Mutating a nanobody against a Phocaeicola protein

The target is a polymerase beta nucleotidyltransferase domain-containing protein from Phocaeicola.

Target sequence, possibly a single domain: MFQYLKLVKSMLCLDECKAKLVSFKQCFGHEFGIKSIGIFGSVARQENREDSDLDIVVDIDNPTLSTMYTLKTVLTEMFHCEIDLVRFRSSLPPFLKQNIEKEAIYV

Starting nanobody, numbered sequentially along the chain: EVQLVESGGGLVQPGRSLTLSCAASGFTVSGSLMGWYRQAPGKQRELVAAIVSRVTRYADSVKGRFTISRDNAKNSIYLQMNSLRPEDTALYYCAADAFDPPGFDYWGQGTQVTVSS

Predicted starting complex, target first:
């Protein structure tokens, strides 16, 4: 019972994830200074499983640590899963930048 | 069936306060993007306040006077309206985003707020 309800509720679908991010960006993007936000990783590749993290990349004007923490908290509550939130910056490890460039689906 | 039912509107004097309530059914308000809109006669519907998780947004005209909040146990959102002005007179709507398509797709019937001497 408890596990069945969790399974029905928590399965990530790329189209649903995109729709949620579009709504969030439209309504709260300015408050966070979001220039762009997108999905990468297994959800973007449509290879994810029930327990997969949702990998999100953002480009944000002048974020504080509080900005990034709050954004991660909000997204976690919206998606009911662990969020791997990456701020795009030139100092990212090359493999991560390459993966984002290949895979990211921006809303 | 998704329903949003607003209450708490009325006639009040300038400078007074009102609390609007919106009871939701057919979905859970927790984690949902929800908001309050208002429409004065002859004007377009405008966003007053929005809430998702712990984050809120307000129209410039109401910042510092209005507060949106959520009570997950009652599956409801609220709008506390302080220091009311005649220009706040409008029909106030509760709205929820279904995320498919994006945008506020579910609306209540509205509750009238009239601020007048």
């Amino acid at each position: 019972m408890f596990q069945y309800l969790k399974l029905v509720k928590s399965m990530l679908c790329l189209d649903e994830c995109k729709a949620k991010l579009v709504s969030f960006k439209q309504c709260f993007g300015h408050e966070f200074g979001i220039k762009s936000i997108g999905i990468f990783g297994s959800v973007a590749r449509q290879e994810n499983r029930e327990d997969s993290d949702l990998d999100i990349v953002v480009d944000i004007d002048n974020p504080t640590l509080s900005t990034m923490y709050t954004l991660k908290t909000v997204l976690t509550e919206m998606f009911h899963c662990e969020i791997d939130l990456v701020r795009f910056r030139s100092s990212l490890p090359p493999f991560l930048k390459q993966n984002i460039e290949k895979e990211a689906i921006y809303v | 069936e998704v329903q949003l039912v607003e209450s708490g509107g009325g006639l009040v004097q300038p400078g007074r306060s009102l609390t609007l309530s919106c009871a939701a059914s057919g979905f859970t308000v927790s984690g949902s993007l929800m908001g309050w809109y208002r429409q004065a006669p002859g004007k377009q519907r405008e966003l007053v306040a929005a809430i998702v998780s712990r984050v809120t947004r307000y129209a410039d005209s109401v910042k510092g006077r209005f507060t949106i909040s959520r009570d997950n146990a009652k599956n409801s959102i609220y709008l506390q309206m302080n220091s009311l002005r005649p220009e706040d007179t409008a029909l106030y709507y509760c709205a929820a985003d279904a995320f498919d398509p994006p945008g506020f797709d579910y609306w209540g019937q509205g509750t009238q707020v009239t601020v007048s001497s």

Nothing here is measured: the structures and the effects on binding are all computed predictions.

We begin with S30R in CDR1, where the binder's serine makes no lasting contact with the target. With arginine in place, the binder is predicted to bind more tightly, and this becomes the best design so far. Arg30 only grazes target His80. Its longer reach may help, but so light a contact hardly explains the gain.

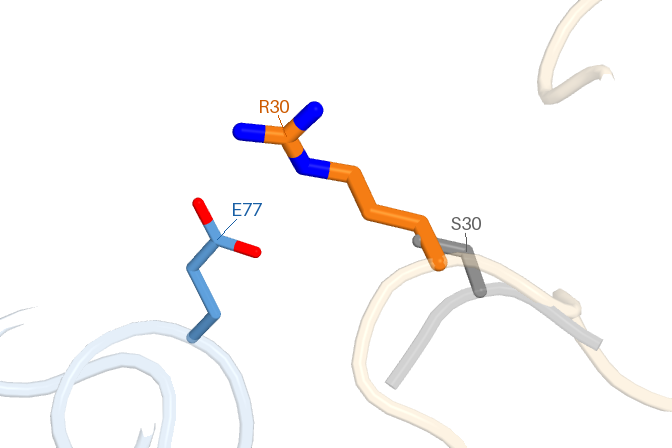
S30R beside target Glu77, with the old side chain gray, the new one orange and the target blue. Dashes in these pictures mark polar contacts in a single prediction; the text follows the consensus of the predictions, so the two can differ.

F99D replaces a CDR3 phenylalanine that lies against target Ala19, Lys20, Ser23 and Met78. The mutation lowers predicted affinity, so Phe99 stays. The aspartate forms a salt bridge with target Lys20 but gives up the ring's other contacts, and binder Pro102 leaves target Val22. One ion pair apparently cannot replace that much packing.

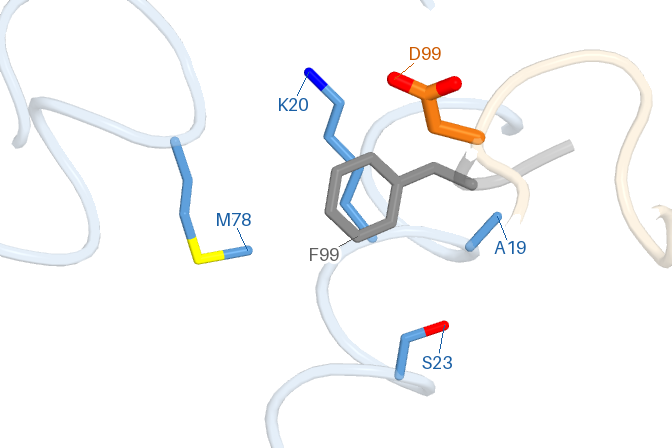
F99D with target Ala19, Lys20, Ser23 and Met78.

L33D changes a CDR1 leucine resting on target Ser23, Cys27 and Phe28. When it is introduced, the modelled complex is far weaker, and the leucine is kept. The variant cannot be placed on the target with confidence, so its contacts are unknown. The likely problem is the cost of burying a carboxylate against a largely nonpolar patch.

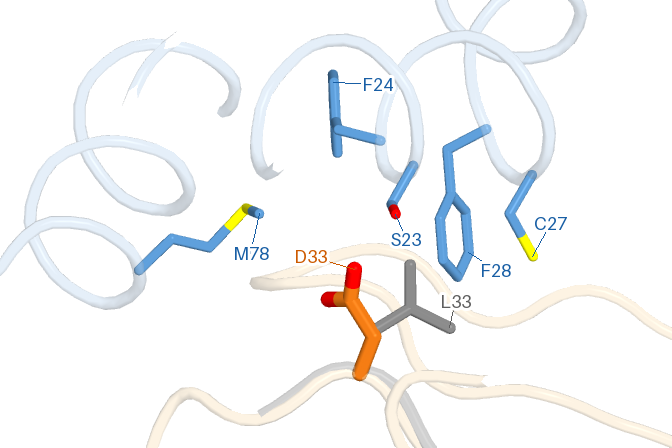
L33D laid onto the earlier design's pose, with target Ser23, Phe24, Cys27, Phe28 and Met78.

In CDR2, S53Y replaces a serine that touches target Val74 and Glu77 and hydrogen bonds to the latter. With tyrosine there, the binder is predicted to bind far more loosely, and the mutation is dropped. Again there is no reliable pose to inspect. I suspect the ring is too large for a site where serine's hydroxyl fits at close range.

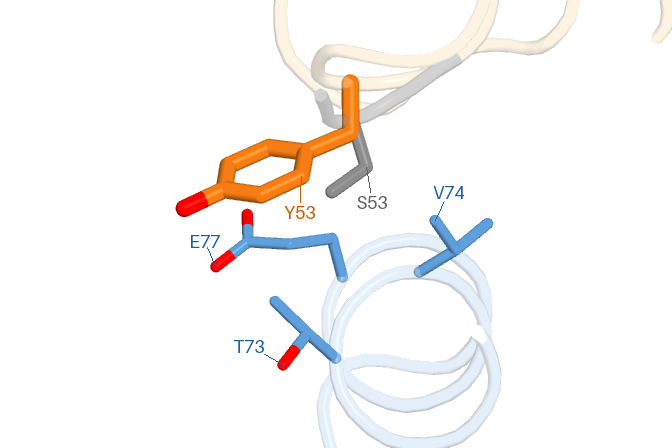
S53Y with target Thr73, Val74 and Glu77.

The next design combines R54G and D97L. Binder Arg54 lies on target Thr70 and Thr73, while Asp97 in CDR3 hydrogen bonds to target Ser23. The pair makes for a less potent binder in the prediction and is set aside. Gly54 has no stable contact, and Leu97 meets Ser23 without the hydrogen bond. CDR3 contacts also shift, with Phe99 leaving target Ser23 and Pro102 trading target Ala19 and Val22 for Glu16. Either mutation could be responsible.

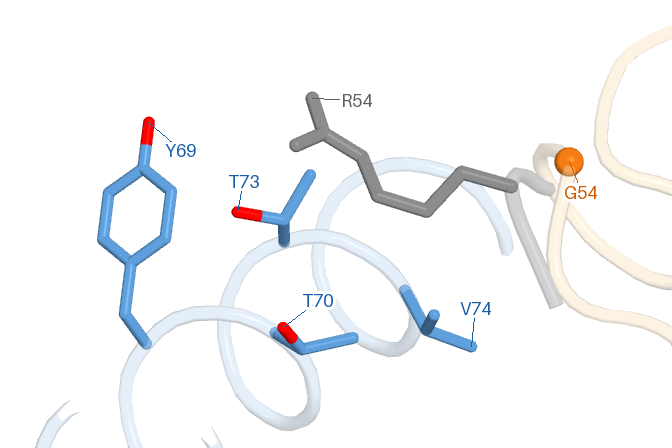
R54G with target Tyr69, Thr70, Thr73 and Val74.

R30S and S32A both fall in CDR1, where Arg30 brushes target His80 and Ser32 has no consistent partner. When they are introduced, the predicted complex is weaker, so neither is kept. Neither new residue holds a contact with the target. Undoing the earlier gain at position 30 is the simplest explanation, although Ala32 may contribute.

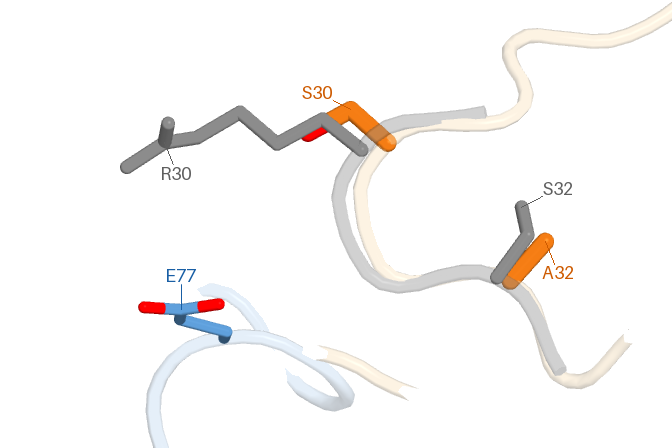
R30S and S32A with target Glu77.

R30L replaces the same arginine and comes with D100A, at a CDR3 aspartate that does not engage the target. This variant is expected to bind about as before, leaving the best design so far unchanged. Leu30 grazes target Glu77 and His80, while Ala100 remains unengaged. Size may matter more than charge at position 30, unless the two mutations offset each other.

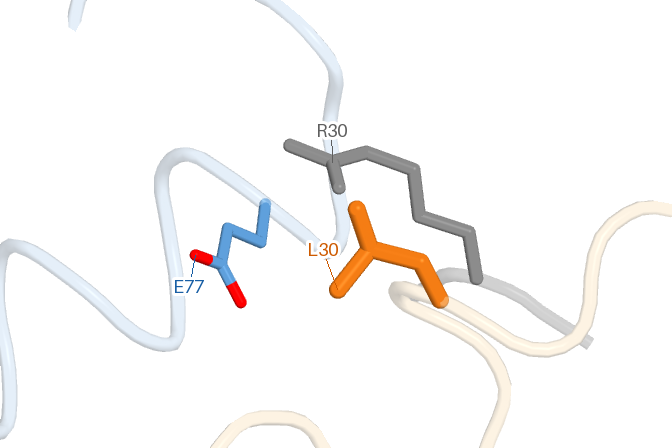
R30L with target Glu77.

R57K alters a CDR2 arginine that hydrogen bonds to the backbone of target Cys27, lies against Phe28 and Glu31, and forms a salt bridge with Glu31. The mutation raises predicted affinity and joins S30R in the best design so far. Lys57 preserves all these interactions and also packs against Cys27. Its compact amino group probably fits this spot more easily than the broad guanidinium while supplying the same charge.

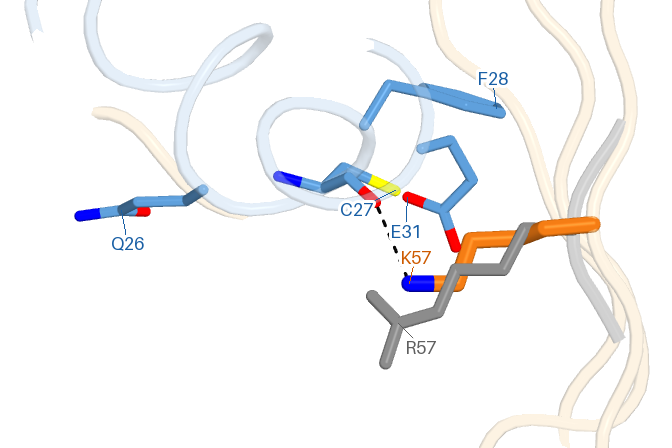
R57K with target Gln26, Cys27, Phe28 and Glu31.

Now D97L comes alone, replacing the binder aspartate that hydrogen bonds to target Ser23. The computed complex is weaker, and Asp97 stays. Leucine scarcely reaches Ser23, binder Phe99 loses target Lys20 and Met78, and binder Pro102 loses target Ala19. Binder Leu33 picks up target Phe24, evidently without making up the difference. The polar link may help seat CDR3 as a whole.

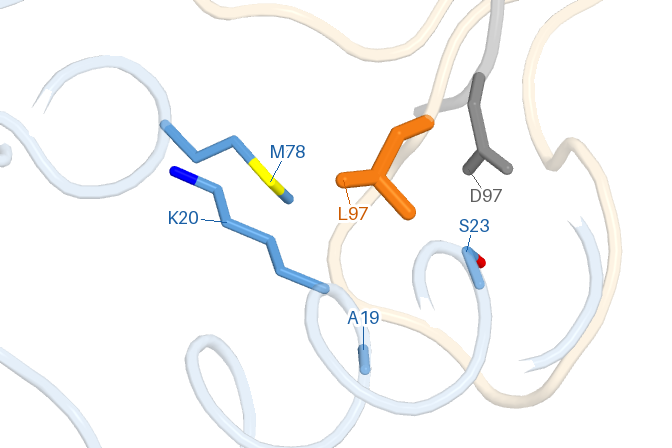
D97L with target Ala19, Lys20, Ser23 and Met78.

R54G returns, this time with G103A. Binder Arg54 rests on target Thr73, and Gly103 in CDR3 just touches target Ser23. With both in place, predicted binding is far looser, and the design is discarded. Gly54 lets go of Thr73, while Ala103 brushes target Ser23 and Gln26. Binder Arg30 and Arg70 gain salt bridges to target Glu77, but CDR3 loses packing on target Ala19, Ser23 and Met78. The added methyl may displace that loop, though its effect cannot be separated from that of R54G.

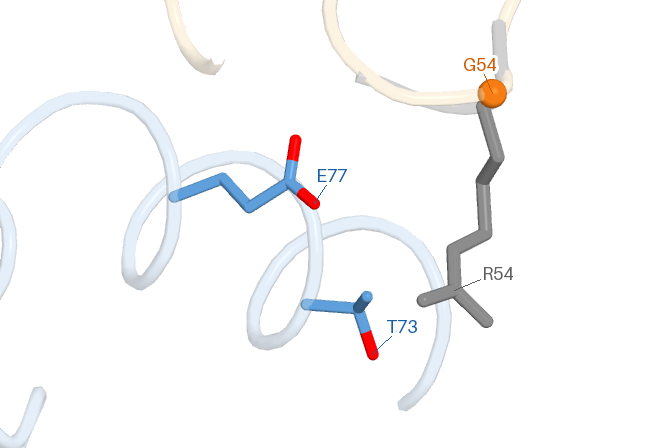
R54G with target Thr73 and Glu77.

V55A and D100N come next. Val55 in CDR2 contacts target Phe28, Phe32 and Val74, whereas binder Asp100 has no regular partner. Together they render the binder more potent in the prediction, and both are carried forward. Ala55 keeps the two phenylalanines but loses Val74, and Asn100 makes no lasting contact. The contacts do not explain the gain; an easier fit at position 55 and the loss of a negative charge at 100 are both possible causes.

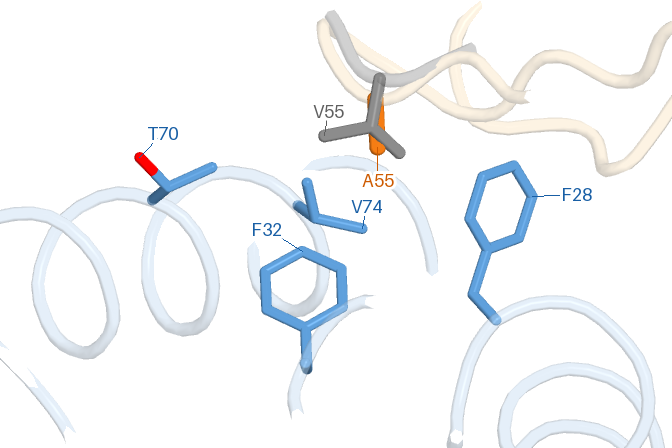
V55A with target Phe28, Phe32, Thr70 and Val74.

L33I is paired with R54V. Binder Leu33 sits on target Ser23, Cys27 and Phe28, and binder Arg54 on target Thr70 and Thr73. When both are introduced, the modelled complex is tighter, making this the best design so far. Ile33 keeps Ser23 and Cys27 and exchanges Phe28 for target Phe24 and Met78, while Val54 retains Thr73. Target Glu77 gains packing from binder Arg30 and a salt bridge from framework Arg70. Isoleucine's branching may suit the nonpolar patch better, but the credit belongs to the pair.

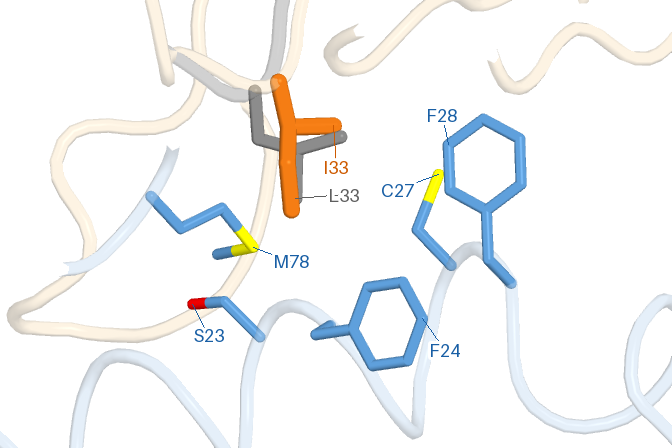
L33I with target Ser23, Phe24, Cys27, Phe28 and Met78.

G31I and K57H change a CDR1 glycine that skims target Glu77 and Met78, and the binder lysine that engages target Cys27, Phe28 and Glu31. This variant is predicted to bind far more loosely and is not kept. His57 still touches Phe28 and hydrogen bonds to Glu31, but the salt bridge and the bond to the Cys27 backbone are gone. Ile31 adds no real contact, and binder Ile33 loses target Cys27 and Met78. A shorter, mostly neutral histidine is plausibly a poor substitute for lysine, although Ile31 could also distort CDR1.

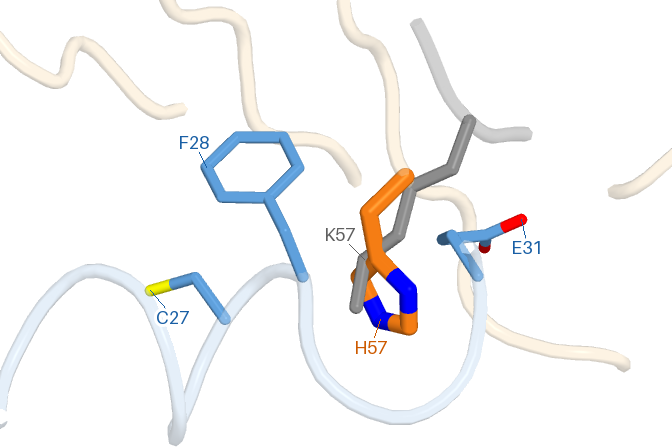
K57H with target Cys27, Phe28 and Glu31.

D97T and D105G replace two CDR3 aspartates, the first hydrogen bonded to target Ser23 and the second without a stable contact. They leave predicted affinity about the same and are not carried forward. Thr97 packs against Ser23, which now hydrogen bonds to the backbone of binder Gly103. That bond may offset the lost one, along with the packing that binder Ile33 and Phe99 give up on target Met78.

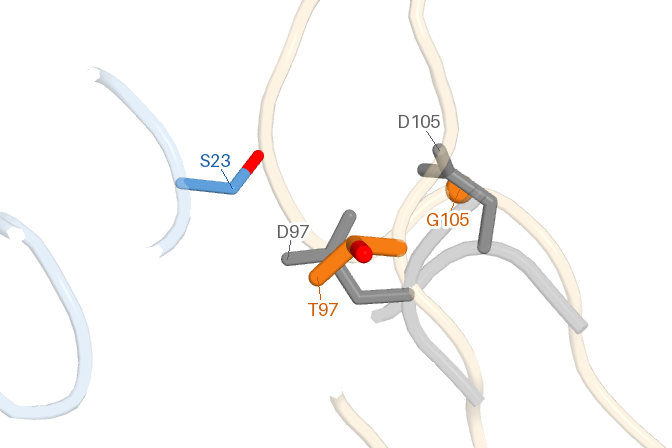
D97T and D105G with target Ser23.

S53I and T56V both lie in CDR2, where Ser53 contacts target Val74 and hydrogen bonds to Glu77, and Thr56 grazes target Phe28. With these mutations the computed complex is far weaker, so both are dropped. Ile53 still touches Val74 and Glu77 but cannot make the hydrogen bond, and binder Ile33 loses target Phe24 and Met78. Val56 sits much as threonine does. Given the tyrosine result, position 53 is the likelier cause.

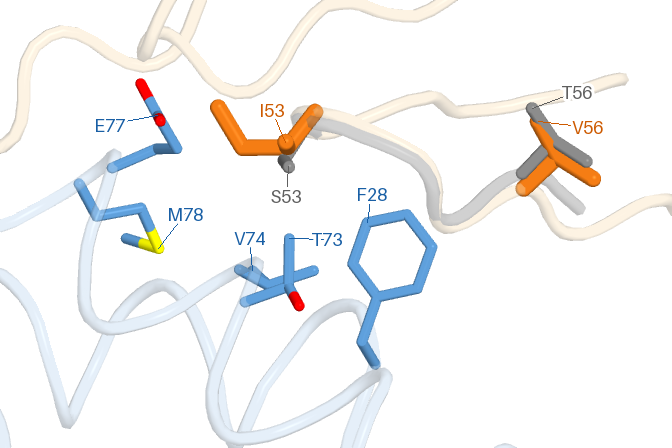
S53I and T56V with target Phe28, Thr73, Val74, Glu77 and Met78.

T56M changes only that binder threonine beside target Phe28. The variant is expected to bind much as before, and Thr56 stays. Methionine makes the same glancing contact, which suggests that this side chain contributes little to the interface.

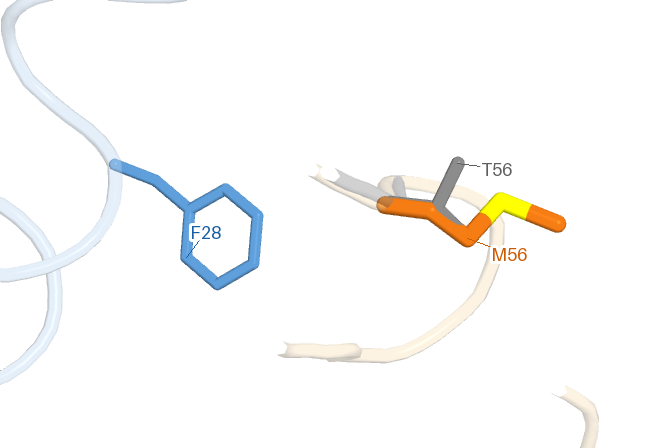
T56M with target Phe28.

I33L comes with F99E. Binder Ile33 contacts target Ser23, Phe24, Cys27 and Met78, and binder Phe99 covers target Lys20, Ser23 and Met78. The pair reduces predicted affinity and is set aside. Leu33 returns to Ser23, Cys27 and Phe28, Glu99 finds no lasting partner, and binder Pro102 slips off Ser23. Losing the ring probably hurts, as with F99D, though the leucine may share the blame.

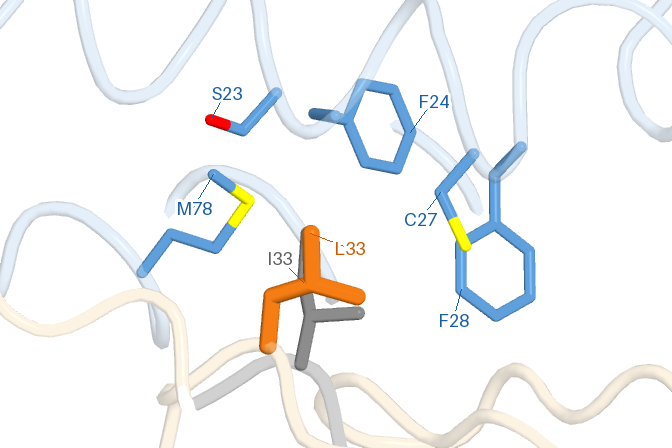
I33L with target Ser23, Phe24, Cys27, Phe28 and Met78.

The best design overall carries S30R, L33I, R54V, V55A, R57K and D100N. Its interface is modelled with confidence, and it is predicted to bind far better than the starting nanobody.

Final sequence: EVQLVESGGGLVQPGRSLTLSCAASGFTVRGSIMGWYRQAPGKQRELVAAIVSVATKYADSVKGRFTISRDNAKNSIYLQMNSLRPEDTALYYCAADAFNPPGFDYWGQGTQVTVSS

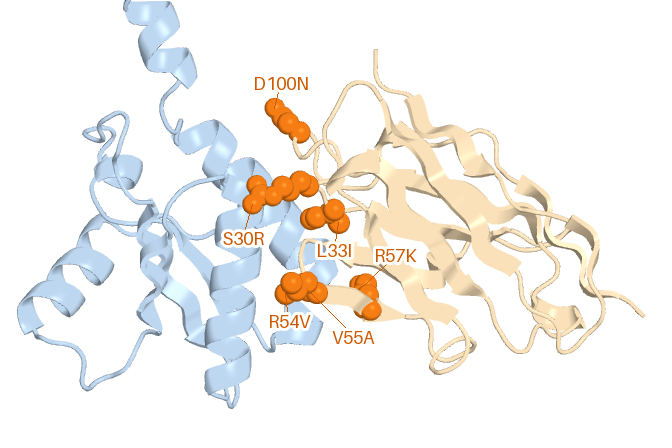
The final complex, with the target pale blue, the binder pale orange and the mutated side chains as orange spheres.

The predictions favor a binder that covers the target's nonpolar helical surface around Phe24, Cys27, Phe28, Val74 and Met78. On the binder, that means a branched aliphatic residue at 33, an aromatic ring at 99, and compact nonpolar side chains in CDR2: Val54 and Ala55, each gained as part of a pair, alongside the unvaried Ala50 and Val52.

Around this patch, they favor binder Lys57 for target Glu31 and the Cys27 backbone, a small hydrogen bond donor at 53 for target Glu77, and a small polar residue at 97 for target Ser23. A side chain longer than serine seems useful at binder position 30, while 56 and 100 appear tolerant. They argue against acids at 33 or 99, bulk at 53 and leucine at 97. Glycine at 54, histidine at 57 and replacements for Gly31 or Gly103 are also suspect, though they appear only in combinations. An extra salt bridge is no assurance of better predicted binding when it comes at the expense of CDR3 packing.